Designing an antibody Fv against a zebrafish C2orf76 homolog

The target is the UPF0538 protein C2orf76 homolog from Danio rerio: MMCDRAVLTVRLVRSFEHRNFKPLVFKDVNLDQTVDEFISFVKQDISVRAGLPPPFRKFDYDTLKIIHQAHGAKTNELVMSLEDDEKLILREGCRLRACGVANETELAFFKMTDYIKFKADPHSEW

The starting Fv, with each chain numbered sequentially, is the first template: VH: EVQLVQSGAEVKKPGESLKISCKGSGYTFTDSDIGWVRQMPGKGLEWMGIISPRSSKIRYSPSFQGQVTISADKSITTAYLQWSSLKASDTAMYYCAREGGIFSREPFHWGQGTLVTVSS VL: DIVMTQTPLSSPVTLGQPASISCRSSQSLEDEDGFIRLYWLQQRPGQPPRLLIYEASKLASGVPDRFSGSGAGTDFTLKISRVEAEDVGVYYCMQILKGPYTFGGGTKVEIK

Here is the predicted structure of the unmutated complex.
Amino acid sequence: MMCDRAVLTVRLVRSFEHRNFKPLVFKDVNLDQTVDEFISFVKQDISVRAGLPPPFRKFDYDTLKIIHQAHGAKTNELVMSLEDDEKLILREGCRLRACGVANETELAFFKMTDYIKFKADPHSEW
Amino acid sequence: EVQLVQSGAEVKKPGESLKISCKGSGYTFTDSDIGWVRQMPGKGLEWMGIISPRSSKIRYSPSFQGQVTISADKSITTAYLQWSSLKASDTAMYYCAREGGIFSREPFHWGQGTLVTVSS
Amino acid sequence: DIVMTQTPLSSPVTLGQPASISCRSSQSLEDEDGFIRLYWLQQRPGQPPRLLIYEASKLASGVPDRFSGSGAGTDFTLKISRVEAEDVGVYYCMQILKGPYTFGGGTKVEIK
Repeated sequence: MMCDRAVLTVRLVRSFEHRNFKPLVFKDVNLDQTVDEFISFVKQDISVRAGLPPPFRKFDYDTLKIIHQAHGAKTNELVMSLEDDEKLILREGCRLRACGVANETELAFFKMTDYIKFKADPHSEW
Repeated sequence: EVQLVQSGAEVKKPGESLKISCKGSGYTFTDSDIGWVRQMPGKGLEWMGIISPRSSKIRYSPSFQGQVTISADKSITTAYLQWSSLKASDTAMYYCAREGGIFSREPFHWGQGTLVTVSS
Repeated sequence: DIVMTQTPLSSPVTLGQPASISCRSSQSLEDEDGFIRLYWLQQRPGQPPRLLIYEASKLASGVPDRFSGSGAGTDFTLKISRVEAEDVGVYYCMQILKGPYTFGGGTKVEIK
């Protein structure tokens, strides 16, 4: 019997250009559930979670992506690569473990159309 | 460790050209915007402009539009600030500043500064 | 452009006493998601700027807790609870809500 309960951090992204995100911690996550099941669980949690601002509660997040520690490892900076989507975006129908999710994995949760726009012209809002 | 290392101090005459540099290390250069800040002697700070190294998109503050050129070379993780013809009023300290990436907990990191002196 | 107005211009302070610096913006610095796009920087003599406070009230890594920030909308305050010798320098507020990013005029903190 494998211990498959994990702690995951899911960062809700409202805006890439403005760096507007909120982290949520999920404990006792079953890594053998599907990506679709986990997304449904997270959306349900968001709908009832106390203290989450209305803009974050009412946003249509649809895509999960693995994020990593920053290059150089001297800071706690997390970085989301814009080049590794096939590896890092969690695929529909895949199980979390099979998609590379492990205990303490950090995830971004966002609207894919926003991400596509950001990738086409990545910049801070000036 | 994130580092922004700027080129050395410059002493120039009016009308000369100049290109100063800011080399970033310890982070993924293309994941962060980088810009330039001017500090005239005894004065405050002012943003000149910002570049997104991945796309090469540049935005200038209005008073600097057409006065300087900002650029970057992502293959050597370096941003540049460039004048085609220096004026005495360009005498100042110039800082590069990196705006952190989307999940950064260090929203800005600063270079050590490059003193540019323009006098005849 | 968003105008940032700092007061006072100079704040001579006795060692161990508090200092308070005000920053006012020409428009609200709260974005549509409720984040406050106001930062505080410290510039010690002969040094580059250093981030002290982000999002009006959040302490940057490695910054002593004698520094604090408060405010919302257009009115913001940086406080130093007990000024130490290493706190001498110029303090700037900076907005990053809307380009071009802008600074306040600076407040010089010095020991009297």

All structures and outcomes here are predicted by computer, and none is measured in an experiment.

What happens with tyrosine in place of light Glu32, which only grazes target Arg14 and Pro55? Computed binding stays about level, and the template is kept. The tyrosine just brushes Arg14, so the position probably lies too near the rim for either side chain to matter much.

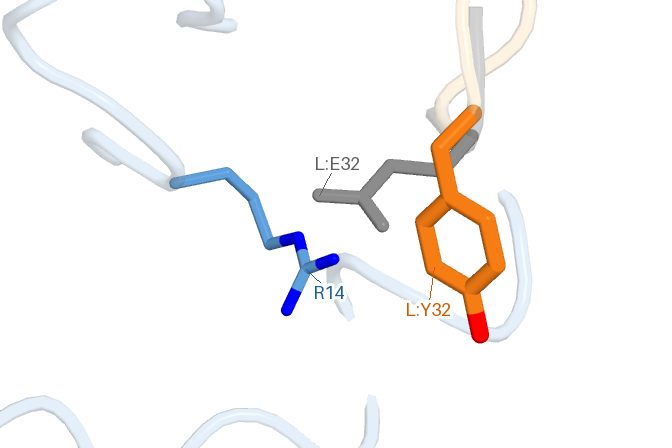
Tyrosine (orange) in place of light Glu32 (gray), with target Arg14 (blue). These views use one predicted model apiece and draw its polar contacts as dashes; the text goes by what most predictions agree on, which may be fewer bonds.

What about methionine in place of heavy Ser55, in faint contact with target Asp121 and Pro122? Computed binding hardly moves, so serine stays. Methionine only skims target Ala120 and Asp121, apparently finding no pocket for its longer, nonpolar side chain.

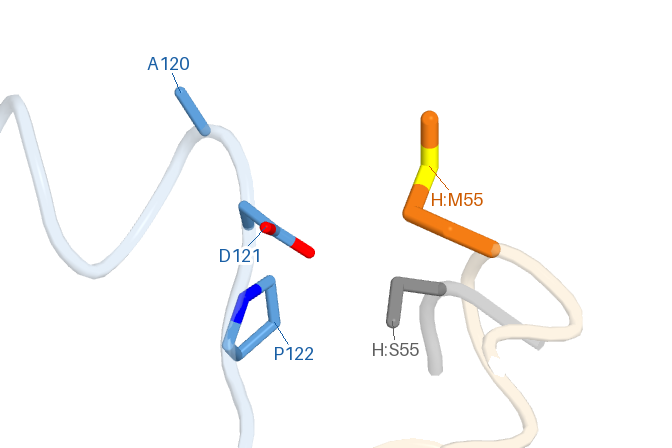
Methionine in place of heavy Ser55, with target Ala120, Asp121 and Pro122.

How does the design fare with leucine in place of light Asp31, which hydrogen bonds to target Asn20? Computed binding is much the same, and the substitution is dropped. Leucine cannot make that bond and merely grazes target His18. Light Asp33 and Arg37 also bond to Asn20 in the template, which may make one partner dispensable.

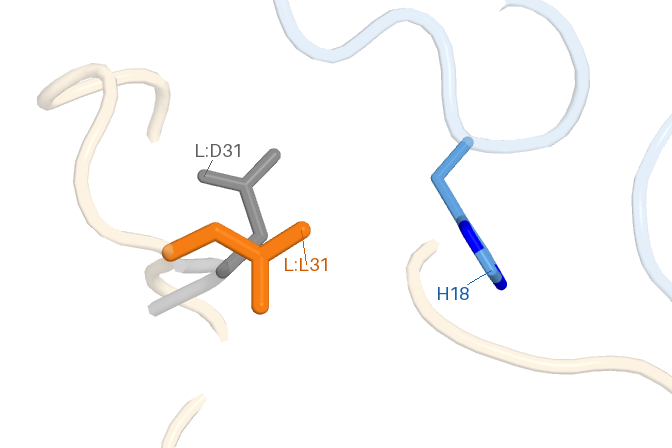
Leucine in place of light Asp31, with target His18 and the old binder laid onto the new pose.

What comes of glycine in place of light Asp33, which rests against target Arg14 and Asn20, with a salt bridge to the first and a hydrogen bond to the second? Computed binding holds steady, and the template stands. Glycine keeps only faint contact with those two and with target Pro55 and Phe56. Shifts elsewhere, including a salt bridge from heavy Glu1 to target Lys74, may offset the loss.

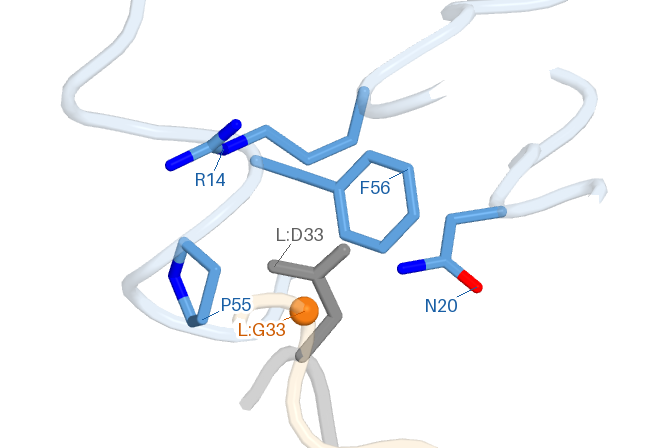
Glycine in place of light Asp33, with target Arg14, Asn20, Pro55 and Phe56.

What if a design has both asparagine in place of heavy Arg98 and tryptophan in place of light Phe35? The arginine forms a salt bridge with target Glu77, and the phenylalanine lies against target Asn20 and Phe56. Computed binding goes down sharply, and neither substitution is kept. The complex is too uncertain for new contacts to be read. The lost charge pair, the bulkier ring or both could be responsible.

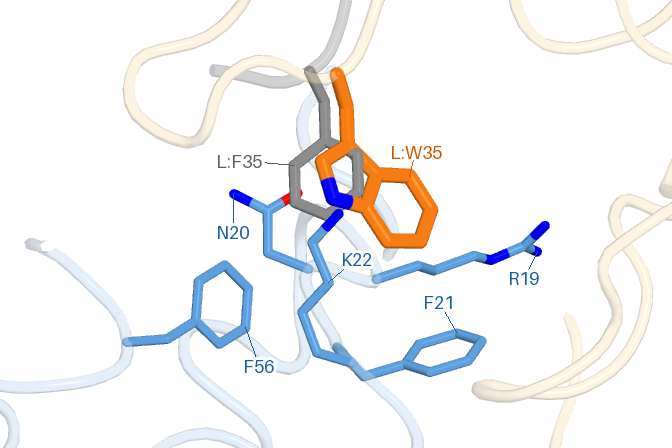
Tryptophan in place of light Phe35, with target Arg19, Asn20, Phe21, Lys22 and Phe56.

What is the effect of asparagine in place of heavy Gly26, which just brushes target His71 and Gly72? Computed binding is essentially unchanged, so glycine remains. The asparagine settles against target Lys74, but that added contact seems too modest to count.

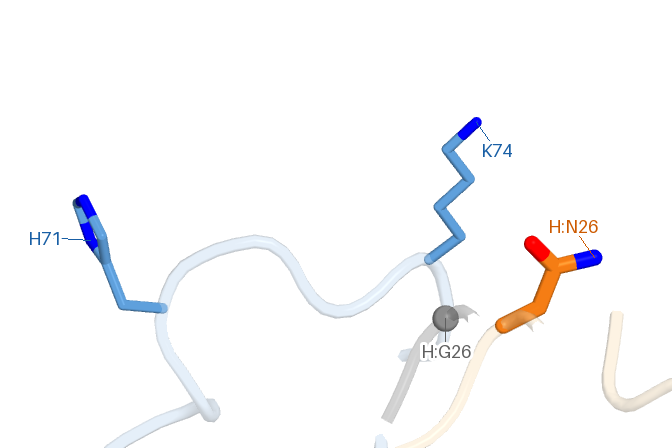
Asparagine in place of heavy Gly26, with target His71 and Lys74.

How about proline in place of heavy Arg105, which has no consistent contact with the target? Computed binding stays about where it was, as does the template. Proline finds no lasting partner either. Polar contacts elsewhere come and go, seemingly in balance.

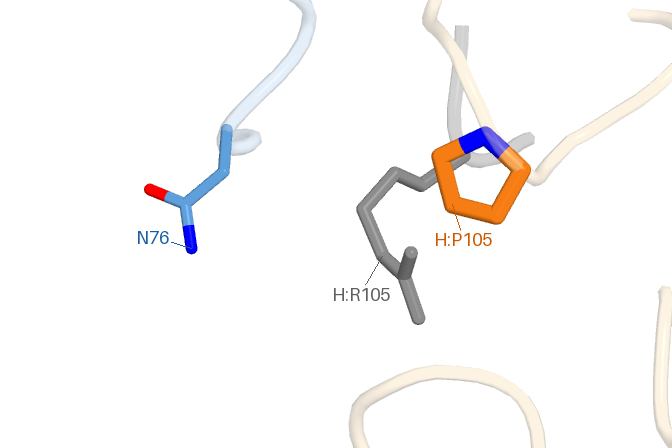
Proline in place of heavy Arg105, with target Asn76.

What follows from proline in place of light Gly99, which lightly touches target Trp126? Computed binding shows no real change, and the template is retained. The proline ring lies against the tryptophan, a reasonable nonpolar pairing. Any benefit may be cancelled by the loss of salt bridges from heavy Arg54 to target Glu83 and from heavy Lys57 to target Asp121.

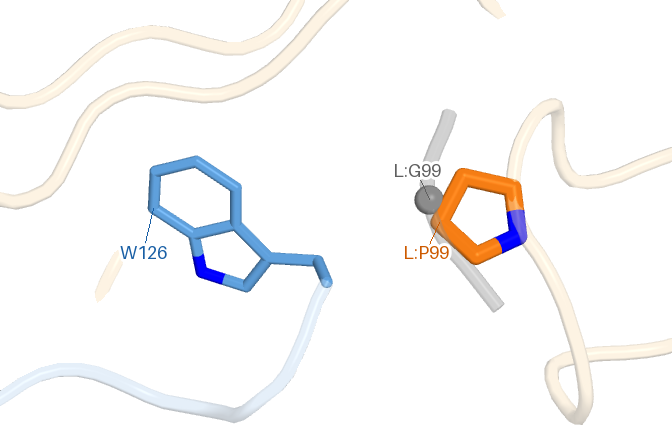
Proline in place of light Gly99, with target Trp126.

What happens with glutamine in place of heavy Gly26, the residue skimming target His71 and Gly72? Computed binding goes up slightly, and this design becomes the template. Glutamine rests against target Lys74, while heavy Ser55 gains a hydrogen bond to the backbone of target Pro122. Asparagine also reaches Lys74, so that contact alone does not explain the gain, though the longer amide may fit a little more comfortably.

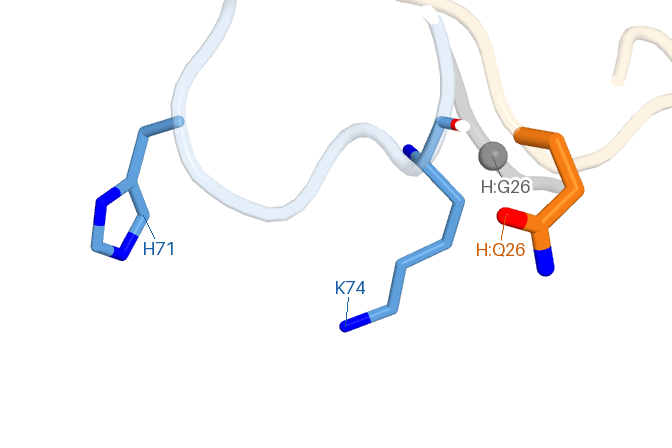
Glutamine in place of heavy Gly26, with target His71 and Lys74.

How does the design fare with valine in place of heavy Asp31, which grazes target Val79? Computed binding remains level, and valine is not adopted. Its contact with Val79 is just as faint, suggesting that a nonpolar side chain this short offers no extra reach.

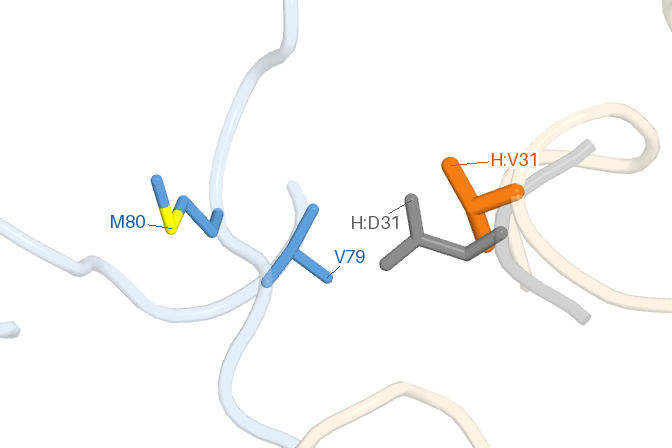
Valine in place of heavy Asp31, with target Val79 and Met80.

What about tryptophan in place of heavy Arg59, which lies against target His123 and Trp126 and hydrogen bonds to the backbone of target Ser124? Computed binding scarcely shifts, so arginine stays. The new ring contacts target Asp121, His123 and Trp126 without that bond, and heavy Asp33 loses its hold on Ser124. Added surface contact may roughly repay the lost hydrogen bonds.

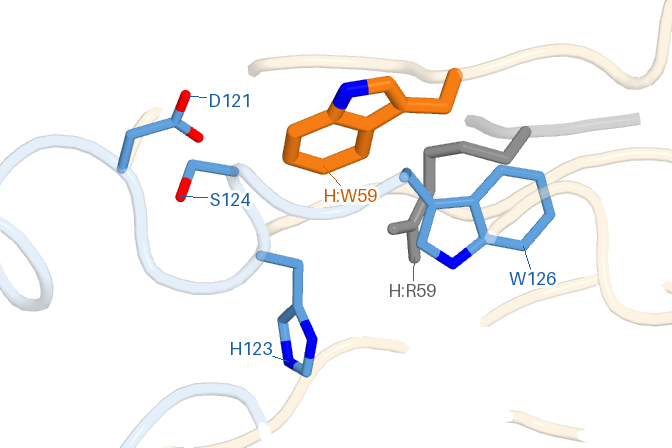
Tryptophan in place of heavy Arg59, with target Asp121, His123, Ser124 and Trp126.

What comes of glutamate in place of heavy Asp31, with its marginal touch on target Val79? Computed binding goes up, and glutamate joins the template. It sits firmly against Val79, and the backbone of heavy Gly101 regains a hydrogen bond to target Glu77. Since the charge is unchanged and the shorter valine makes no difference, length is the likely advantage.

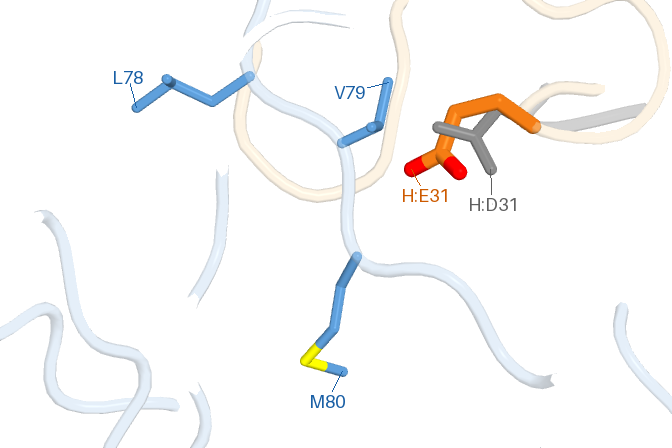
Glutamate in place of heavy Asp31, with target Leu78, Val79 and Met80.

What if glycine in place of heavy Gln26 is combined with proline in place of light Gly99? The glutamine rests on target Lys74, and the light glycine brushes target Trp126. Computed binding goes down steeply, and the template is unchanged. Proline meets Trp126, but heavy Gly26 has no lasting partner, heavy Glu31 leaves target Val79, and heavy Ile50 leaves Trp126. These losses may add up, though the drop cannot be assigned to either substitution alone.

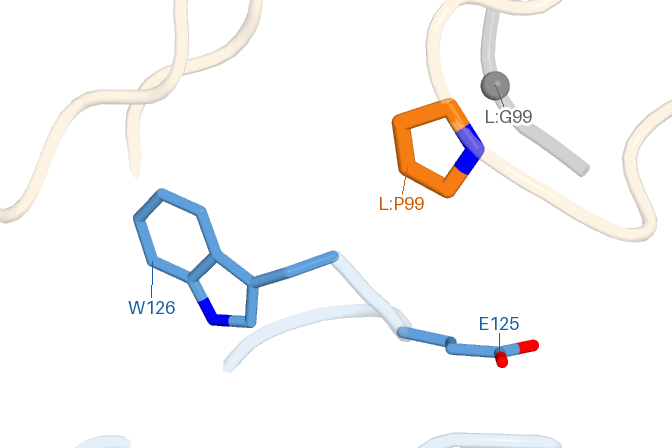
Proline in place of light Gly99, with target Glu125 and Trp126.

What is the effect of glycine in place of heavy Asp33, which contacts target Ser124 and hydrogen bonds to its side chain and backbone? Computed binding goes up a little, making this the new template. Glycine only skims target Pro122 and His123, while heavy Glu31 moves from target Val79 to Ser81 and Leu82, bonding to the latter's backbone. Removing the side chain may let the loop settle differently.

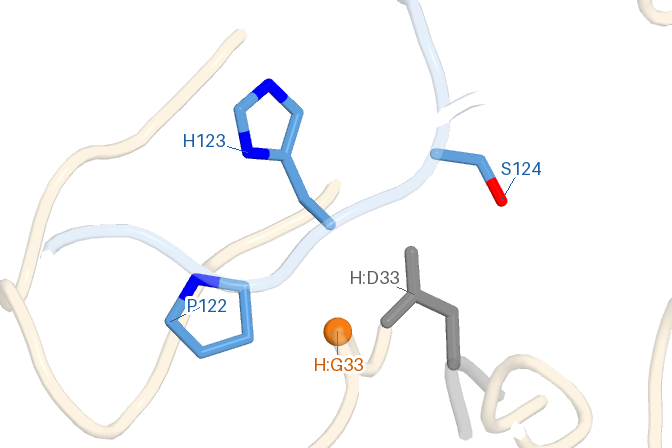
Glycine in place of heavy Asp33, with target Pro122, His123 and Ser124.

How about glycine in place of heavy Gln26 together with tyrosine in place of light Phe35? The glutamine now just grazes target Gly72 and Ala73, and the phenylalanine lies against target Asn20 and Phe56. Computed binding is about the same, and neither substitution is carried forward. Tyrosine keeps the ring contacts and adds a hydrogen bond to the backbone of target Phe21, while glycine has no consistent partner. The two effects may be small or may cancel.

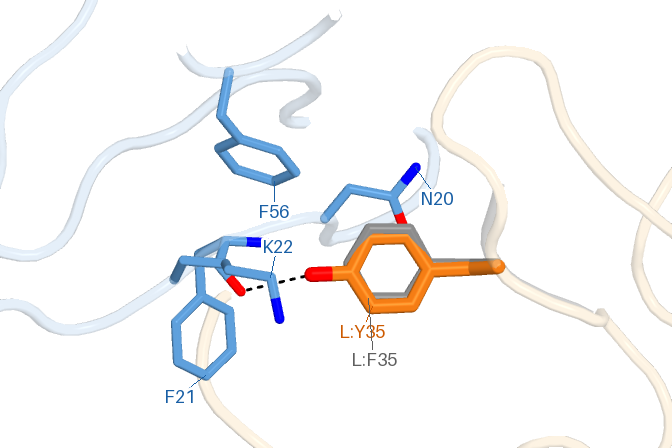
Tyrosine in place of light Phe35, with target Asn20, Phe21, Lys22 and Phe56.

What happens with lysine in place of light Arg37 and proline in place of light Gly99? The arginine rests on target His18 and hydrogen bonds to its backbone and to target Asn20, while the glycine brushes target Glu125 and Trp126. Computed binding goes up, and both substitutions enter the template. Lysine keeps both hydrogen bonds, and proline lies against Trp126, joined by heavy Ser52 and Lys57. A snugger enclosure of that tryptophan may explain the gain, but neither substitution can take sole credit.

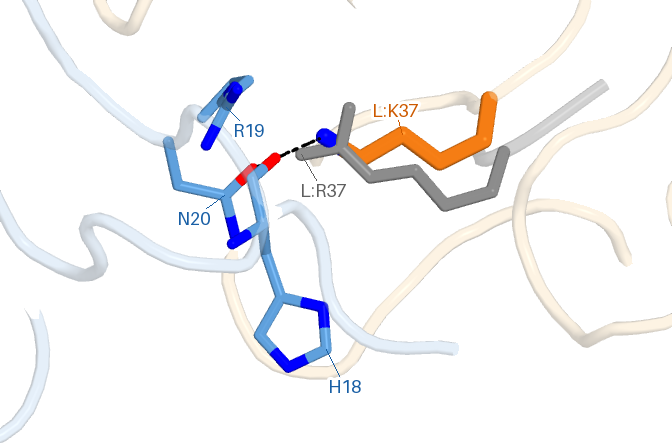
Lysine in place of light Arg37, with target His18, Arg19 and Asn20.

That design is the best overall, with computed binding far above that of the starting Fv. It carries heavy Gln26, Glu31 and Gly33, and light Lys37 and Pro99: VH: EVQLVQSGAEVKKPGESLKISCKGSQYTFTESGIGWVRQMPGKGLEWMGIISPRSSKIRYSPSFQGQVTISADKSITTAYLQWSSLKASDTAMYYCAREGGIFSREPFHWGQGTLVTVSS VL: DIVMTQTPLSSPVTLGQPASISCRSSQSLEDEDGFIKLYWLQQRPGQPPRLLIYEASKLASGVPDRFSGSGAGTDFTLKISRVEAEDVGVYYCMQILKPPYTFGGGTKVEIK

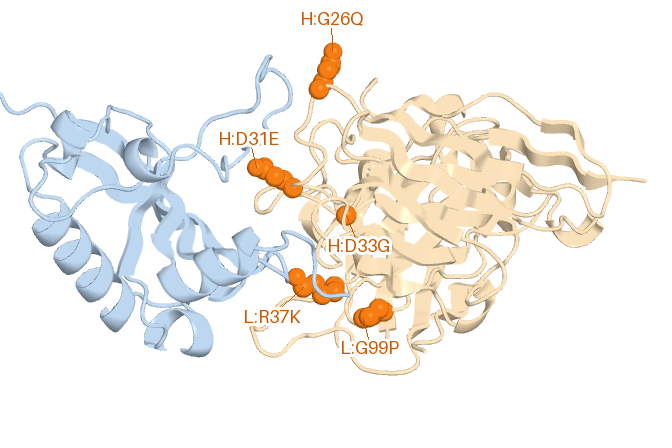
The whole final complex, with the target pale blue, the binder pale orange and the side chains that differ from the start as orange spheres.

What, then, does this target want from a binder? The confidently predicted final interface has a large aromatic, heavy Phe103, against target Arg11, Val13, Phe21, Ile67, Met80 and Ala108, and nonpolar heavy Ile102 against target Phe16 and Phe118. Acidic heavy Glu99 pairs with target Arg19 and hydrogen bonds to target Ser124 and Trp126. These positions are never varied, so their importance is inferred from contacts alone.

Around them, the predictions favor side chains that enclose target Trp126, namely heavy Ile50, Ser52, Lys57 and Arg59 with light Pro99. They also favor a hydrogen bond donor at light 37 for target His18 and Asn20, and a phenylalanine-sized ring at light 35 beside target Phe56. The clearest single preferences lie in the first heavy-chain loop: the reach of glutamate at 31 and, more mildly, glutamine at 26 and glycine at 33.

The predictions give no reward for extra bulk at light 32, heavy 55 or heavy 59. They argue against combining heavy Asn98 with light Trp35, and against combining heavy Gly26 with light Pro99 in the template bearing heavy Glu31 and Asp33. That proline appears in designs whose computed binding holds, falls and rises, so it is best judged together with the residues that accompany it.